Reading a nanobody interface on the methyltransferase RlmB

The surface this nanobody covers on its target, the 23S rRNA methyltransferase RlmB, combines aromatic and aliphatic side chains on strands, a neighbouring helical patch and loops bearing polar and basic groups. Every structure and every effect on binding described here is computed, not measured.

The target sequence is: MQDGVLCYNRGMKTNDIVYGVHAVTEALLANTGNKLYLQEDLRGKNLEKVKELATEKKVSISWTSKKSLSEMTEGAVHQGFVLRVSEFAYSELDHILAKTRQEENPLLLILDGLTDPHNLGSILRTADATNVSGVIIPKHRAVGVTPVVAKTATGAIEHVPIARVTNLSQTLDKLKDEGFWTFGTDMNGTPCHKWNTKGKSPSSSEMKEKASLATSKNRLMR

The starting nanobody is: QVQLQESGGGLVQAGGSLRLSCAASGSTGPIPIMGWYRQAPGKLRELVAAINIDGDTHYADSVKGRFTISRDNAKNTVYLQMNSLKAEDTAVYYCNALTLENFRQYEYWGQGTQVTVSS

Modelled complex:
Amino acid sequence: MQDGVLCYNRGMKTNDIVYGVHAVTEALLANTGNKLYLQEDLRGKNLEKVKELATEKKVSISWTSKKSLSEMTEGAVHQGFVLRVSEFAYSELDHILAKTRQEENPLLLILDGLTDPHNLGSILRTADATNVSGVIIPKHRAVGVTPVVAKTATGAIEHVPIARVTNLSQTLDKLKDEGFWTFGTDMNGTPCHKWNTKGKSPSSSEMKEKASLATSKNRLMR
Amino acid sequence: QVQLQESGGGLVQAGGSLRLSCAASGSTGPIPIMGWYRQAPGKLRELVAAINIDGDTHYADSVKGRFTISRDNAKNTVYLQMNSLKAEDTAVYYCNALTLENFRQYEYWGQGTQVTVSS
Repeated sequence: MQDGVLCYNRGMKTNDIVYGVHAVTEALLANTGNKLYLQEDLRGKNLEKVKELATEKKVSISWTSKKSLSEMTEGAVHQGFVLRVSEFAYSELDHILAKTRQEENPLLLILDGLTDPHNLGSILRTADATNVSGVIIPKHRAVGVTPVVAKTATGAIEHVPIARVTNLSQTLDKLKDEGFWTFGTDMNGTPCHKWNTKGKSPSSSEMKEKASLATSKNRLMR
Repeated sequence: QVQLQESGGGLVQAGGSLRLSCAASGSTGPIPIMGWYRQAPGKLRELVAAINIDGDTHYADSVKGRFTISRDNAKNTVYLQMNSLKAEDTAVYYCNALTLENFRQYEYWGQGTQVTVSS
């Protein structure tokens, strides 16, 4: 299938793997598999199904000792099935900013503390449908673009640039210096005030996730 | 549908002050960004000042230090205090609001209010 191979070009190297029959099958069906590692002495119906699926998806197969698979998975129960998945290629923030300078009313979405991959995928799908210019997430303490996110986003990650940043506060300052307005929203994009600091924070499980939007007035001032 | 009602324009001598108000109605919540634009005869409409829901402000260079934008989120009303007015401030001043629904941006304009600064 020459025109159906889904590859992510990544700017950073990670050791993204999934293991176990179910997780490997699901990742192959989602077209995220890069290289399949199978235990040398495997037999059975699950093996034949996974082999056929990998061949159909043009994922290469390496037959590997149980010891090596256990090393790859740091001792996790892998059942003889390990799949290396393609790393998602994040955009550089400066590339996104350059793109926004060519747009009349660019809109950026900044997500803070989002840890649920289904929520990130759903937000990305909406961002694609509404022509959001880019999405910015923190590098740490937040979900990244994983196979679950890619599946939930239903192709949006091919269209919406996504950047990771180490410091959201500095990034917001940089956006303001670039002529962006920033403001807080809920995770559905509905405007709200900044998080309340007068009444003390709720429990950490209730209010860790925040979003901000940035839009530019550069067209109007230039 | 958001509707914007401006008030406070008029004739004033150079060096004087005016305060413009713009009330928004028809919004289901606080408006993310409100502001003021102006258009002098024969010129393009230009941004004067804007303020977001959190109180962050932006001013055109020509009005910095003389104009102050503020807002009342409970009333969805934006104000422009214009001090040390100059003849070049003469223009029709338009209220502007930017709303957001499901990551879509919508822009609304008032009808405008005339500010005339005499020498």

Residues are numbered sequentially along each chain, not by an antibody scheme. Every change is in the binder, and each variant is made from and compared with the running best, initially the starting nanobody.

What happens with Asp56→Glu in CDR2, where the aspartate forms a salt bridge with the target's Lys176? The change is predicted to be harmless but brings no gain, and it is not kept. Glutamate makes the same bridge, which suggests that the pairing can absorb an extra methylene.

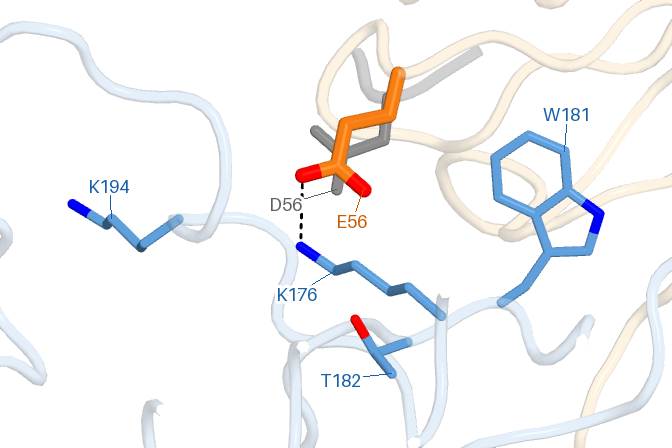
Asp56→Glu is shown with the old side chain gray, the new one orange, and target residues Lys176, Trp181, Thr182 and Lys194 blue. Throughout, dashed lines are the polar contacts of just the one model drawn; a bond that most other predictions lack is treated as absent in the text.

The binder's Asn52, in CDR2, hydrogen-bonds to the backbone of the target's Thr182, so what does Asn52→Phe do? It gives a far poorer predicted binder and is dropped. The variant cannot be placed reliably on the target, so its contacts are unknown, but a rigid ring may be too bulky this close to the target's backbone.

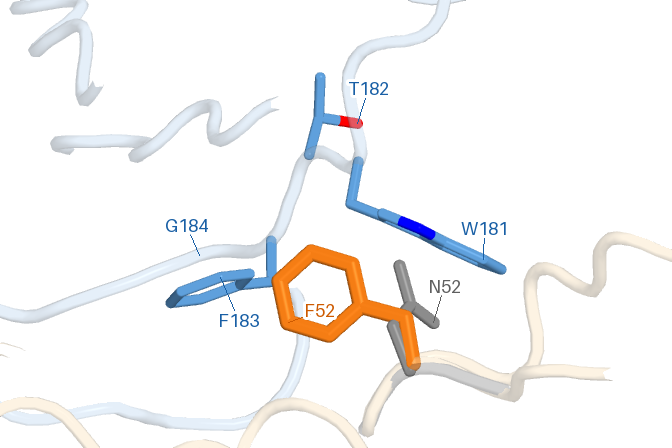
Asn52→Phe is laid onto the earlier design's pose, beside target residues Trp181, Thr182, Phe183 and Gly184.

How do Ile33→Thr, Asp54→Met and Asn102→Leu, one in each CDR, fare together? Ile33 rests against the target's Trp181 and Phe183, Asp54 touches the target's Lys194 and hydrogen-bonds to its backbone, and Asn102 only grazes the surface. The combination is predicted to be very harmful and is discarded. No trustworthy bound arrangement emerges, and no single change can be blamed.

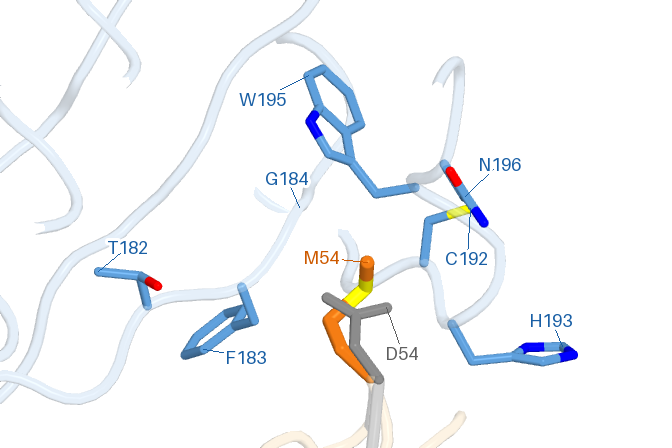
Asp54→Met is shown with target residues including Phe183, Cys192, His193 and Trp195.

What if Asp56→Phe and Thr57→Tyr replace the CDR2 residues that bridge to the target's Lys176 and brush its Trp181, respectively? This variant is a poorer predicted binder, so the starting design stays. Its position on the target is uncertain. Losing the charge pair is a plausible cost, although fitting two adjacent rings could also be the difficulty.

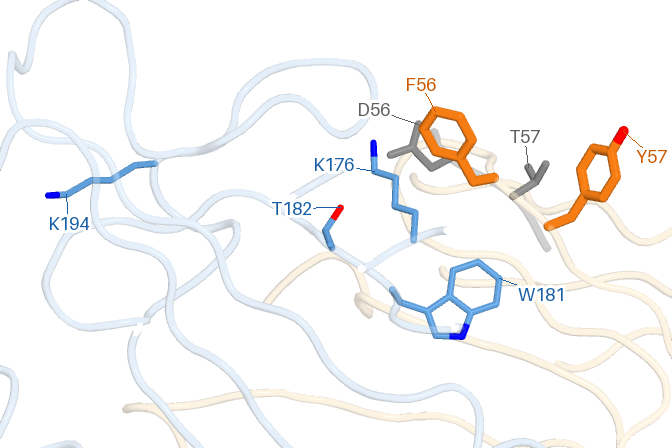
Asp56→Phe and Thr57→Tyr appear with target residues Lys176, Trp181, Thr182 and Lys194.

The binder's Ile33 and Ala50 both lean on the target's Trp181, with Ile33 also reaching its Phe183, so what follows from Ile33→Lys and Ala50→Gly? Predicted binding is about the same, and the pair is not kept. Lys33 still lies against the tryptophan and hydrogen-bonds to the backbone of the target's Ser216, while Gly50 hardly reaches the ring. CDR2 loses two hydrogen bonds but gains packing on the target's Phe183, so gains and losses may cancel.

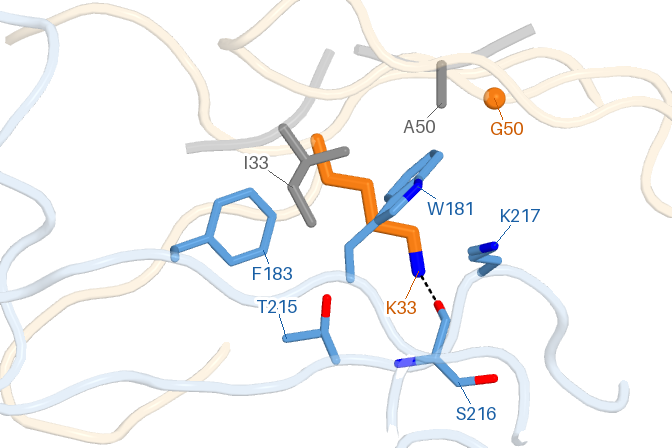
Ile33→Lys and Ala50→Gly are drawn with target residues including Trp181, Phe183 and Ser216.

What comes of His58→Asn, at another CDR2 position that lies against the target's Trp181? The change is predicted to be helpful, and this variant becomes the running best. Asn58 keeps the tryptophan contact. Elsewhere the binder's Pro30 meets the target's His193, while its Ile33 and Asp54 release the target's Phe183 and Lys194, respectively. A smaller side chain may let the loop settle differently, but the contacts do not clearly explain the gain.

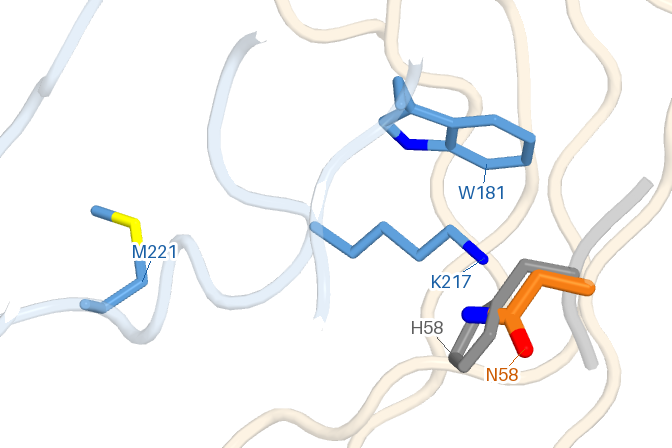
His58→Asn is shown beside target residues Trp181, Lys217 and Met221.

What is the effect of Ile51→Leu in CDR2 with Asn102→Asp and Glu107→Arg in CDR3? The first two positions make only glancing contact, whereas Glu107 forms a salt bridge with the target's Arg219. The set is predicted to be harmless, without displacing the running best. Arg107 gives up the bridge and lies against the target's Met221. Framework residues Tyr37, Arg45 and Leu47 gain hydrogen bonds to the nearby target backbone, perhaps making up the loss.

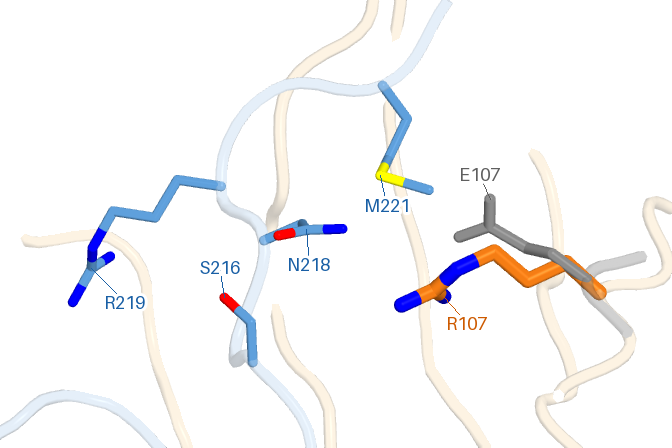
Glu107→Arg appears with target residues Ser216, Asn218, Arg219 and Met221.

How does the design respond to Asp56→Tyr, Thr57→Pro and Phe103→Leu? The two CDR2 residues now only skim the target, while Phe103 in CDR3 nestles among target residues including Leu109, Thr126, Val132 and Leu213. The result is a much poorer predicted binder, which is set aside. Tyr56 lies against the target's Lys176, Pro57 has no lasting contact, and Leu103 touches more of the helical patch. Proline may distort CDR2, but the three effects cannot be separated.

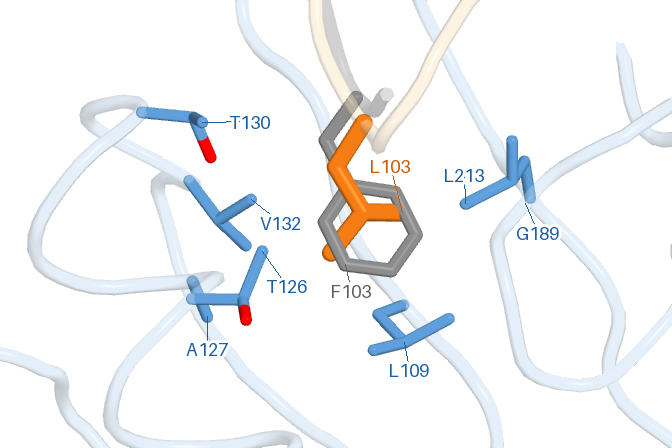
Phe103→Leu is drawn among target residues including Leu109, Thr126, Thr130, Val132 and Leu213.

What about Pro32→Val, Asp56→Glu and Glu107→Asp? Pro32 in CDR1 sits on the target's Phe183 and Pro191, Asp56 grazes the target's Lys176 and Trp181, and Glu107 pairs with the target's Arg219. Together they make a better predicted binder, and all three are carried forward. Val32 and Asp107 keep their predecessors' partners, Glu56 settles against the tryptophan, and the binder's Ile33 regains the target's Phe183. Fuller coverage of the two rings may outweigh the losses, which include the hydrogen bond from the binder's Asn52.

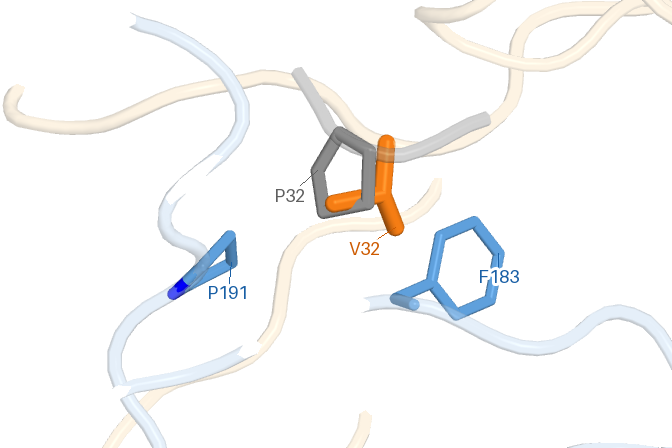
Pro32→Val is shown with target residues Phe183 and Pro191.

Where do Asp54→Gln and Leu100→Ile lead? Asp54 now hydrogen-bonds to the target's His193, and Leu100 in CDR3 contacts the target's Phe183, Pro191 and Leu213. The pair is predicted to be helpful and joins the running best. The binder's Gln54 and Ile53 both reach the target's Trp195, while Ile100 keeps only the leucine contact. The binder's Phe103 also regains the target's Leu213, and its Gln105 hydrogen-bonds to the target's Arg219. Adjustments in either loop could account for the gain.

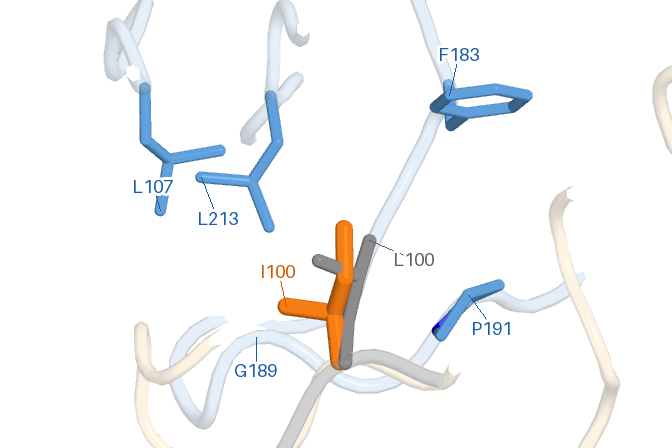
Leu100→Ile appears with target residues including Leu107, Phe183, Pro191 and Leu213.

What happens when Pro30→Ser, at a CDR1 residue that just brushes the target's Pro191, accompanies Phe103→Leu in the largely nonpolar pocket beside the helical patch? The changes are predicted to be harmless, though neither is kept. Ser30 has no stable contact. Leu103 reaches fewer residues but retains the target's Leu109, Thr126, Thr130 and Val132, and its backbone hydrogen-bonds to that same Thr130. Leucine seems to supply enough hydrophobic bulk here.

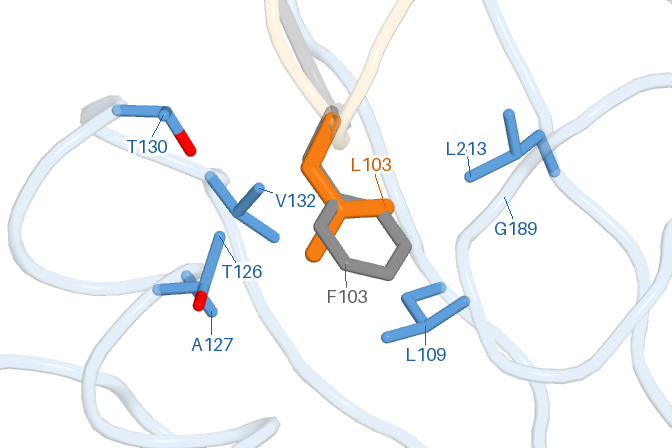
Phe103→Leu is shown with target residues including Leu109, Thr126, Ala127, Thr130 and Val132.

With the binder's Gly29 in CDR1 making no steady contact and its Gln54 resting on the target's Trp195, what do Gly29→Ser and Gln54→Asn do? The variant is neither a better nor a poorer predicted binder, and the running best stands. Ser29 stays clear, and the shorter Asn54 only skims the surface. The glutamine's own contact with the tryptophan therefore appears dispensable.

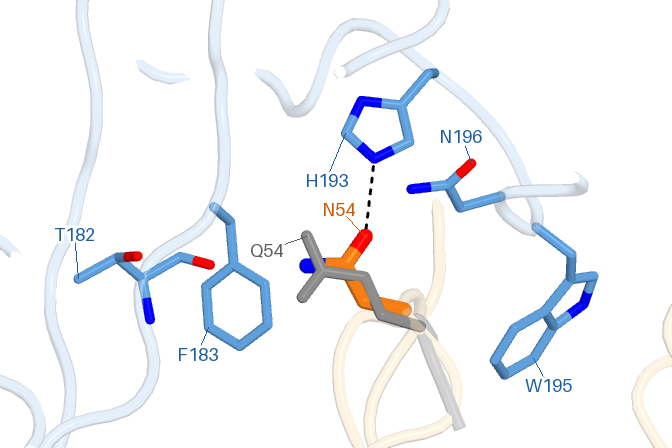
Gln54→Asn is drawn with target residues including Phe183, His193, Trp195 and Asn196.

What results from Glu56→Val, Asn58→Trp and Phe103→Leu? Glu56 and Asn58 both contact the target's Trp181, Asn58 now also hydrogen-bonds to the target's Asn218 and Lys217 backbone, and Phe103 occupies its pocket. This set is predicted to be very harmful and is dropped. Val56 scarcely reaches the target's tryptophan, Trp58 touches it but loses both hydrogen bonds, and Leu103 holds only the region around the helical patch. Since that leucine is tolerated in another variant, the CDR2 changes are the likelier cause.

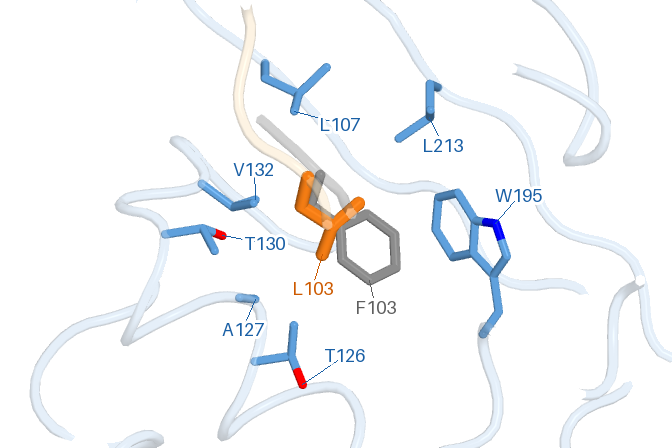
Phe103→Leu appears among target residues including Thr126, Ala127, Thr130 and Val132.

What does Gly29→Ser do alone, given that the glycine has no lasting partner on the target? It is predicted to be harmless, with no advantage, and is not retained. Serine finds no partner either, as fits a position outside the interface.

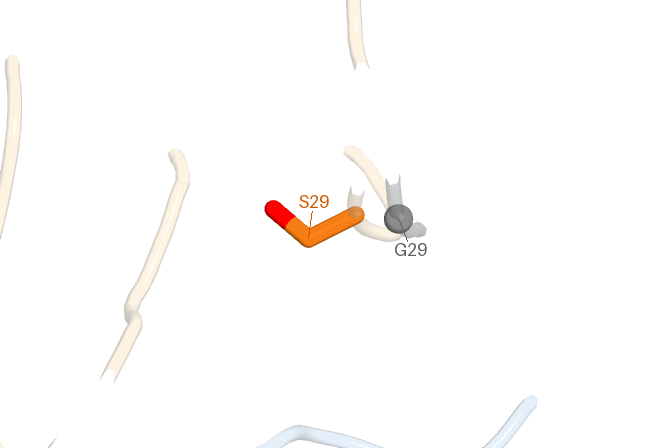
Gly29→Ser is shown with no target residue close enough to draw.

How do Asn52→Ser and Phe103→Leu fare, when Asn52 now lies against the target's Trp181 and Phe183 and the binder's Phe103 fills its pocket? Predicted binding is essentially unchanged, and so is the choice of running best. Ser52 keeps the tryptophan contact, Leu103 stays in the pocket, and the binder's Glu56 gains a salt bridge with the target's Lys217. Set against the earlier phenylalanine, the serine suggests that position 52 suits a small polar side chain.

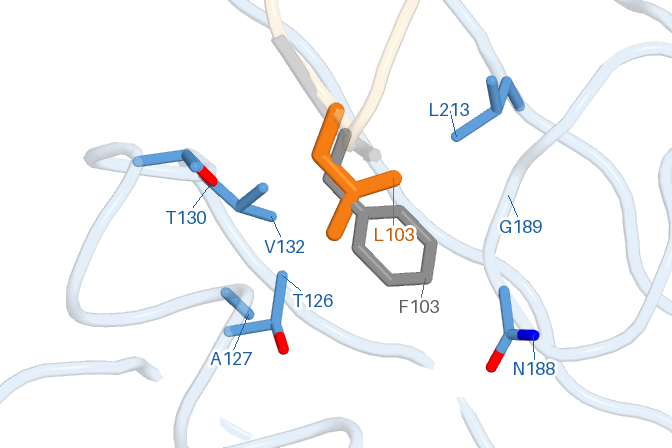
Phe103→Leu is drawn with target residues including Thr126, Thr130, Val132, Asn188 and Leu213.

The best design overall carries Pro32→Val, Asp54→Gln, Asp56→Glu, His58→Asn, Leu100→Ile and Glu107→Asp. It is a far better predicted binder than the start, and its interface is modelled with confidence.

Its sequence is: QVQLQESGGGLVQAGGSLRLSCAASGSTGPIVIMGWYRQAPGKLRELVAAINIQGETNYADSVKGRFTISRDNAKNTVYLQMNSLKAEDTAVYYCNALTIENFRQYDYWGQGTQVTVSS

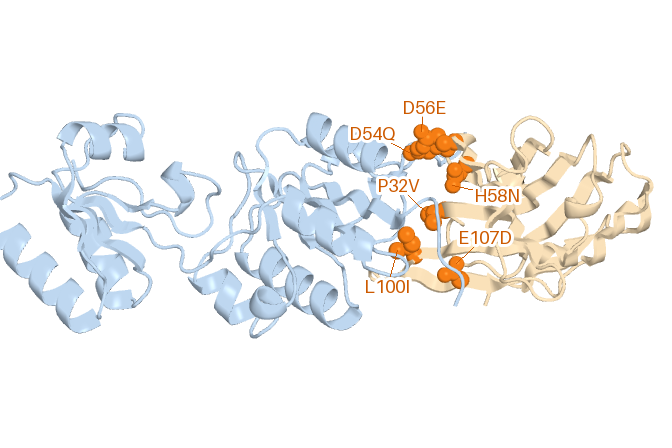
The whole final complex shows the target in pale blue and the binder in pale orange, with side chains that differ from the start as orange spheres.

The predictions favor covering the target's Trp181 and Phe183 with modestly sized side chains: valine, isoleucine and alanine at binder positions 32, 33 and 50, and small polar residues at 52 and 58. Asparagine at 58 is the only change predicted to help in isolation. The binder's Ile53 extends this coverage to the target's Trp195.

In CDR3 they favor an aliphatic residue at 100 against the target's Leu213, and phenylalanine or leucine at 103 in the pocket by the target's Thr126 and Val132. The binder's Gln105, never varied, and Asp107 provide polar partners for the target's Arg219, although that salt bridge appears replaceable.

The predictions also favor keeping an acidic residue at binder position 56 and avoiding large rings in CDR2. The evidence against a ring is direct at 52, but only suggestive at 56, 57 and 58, where rings always arrive alongside other changes.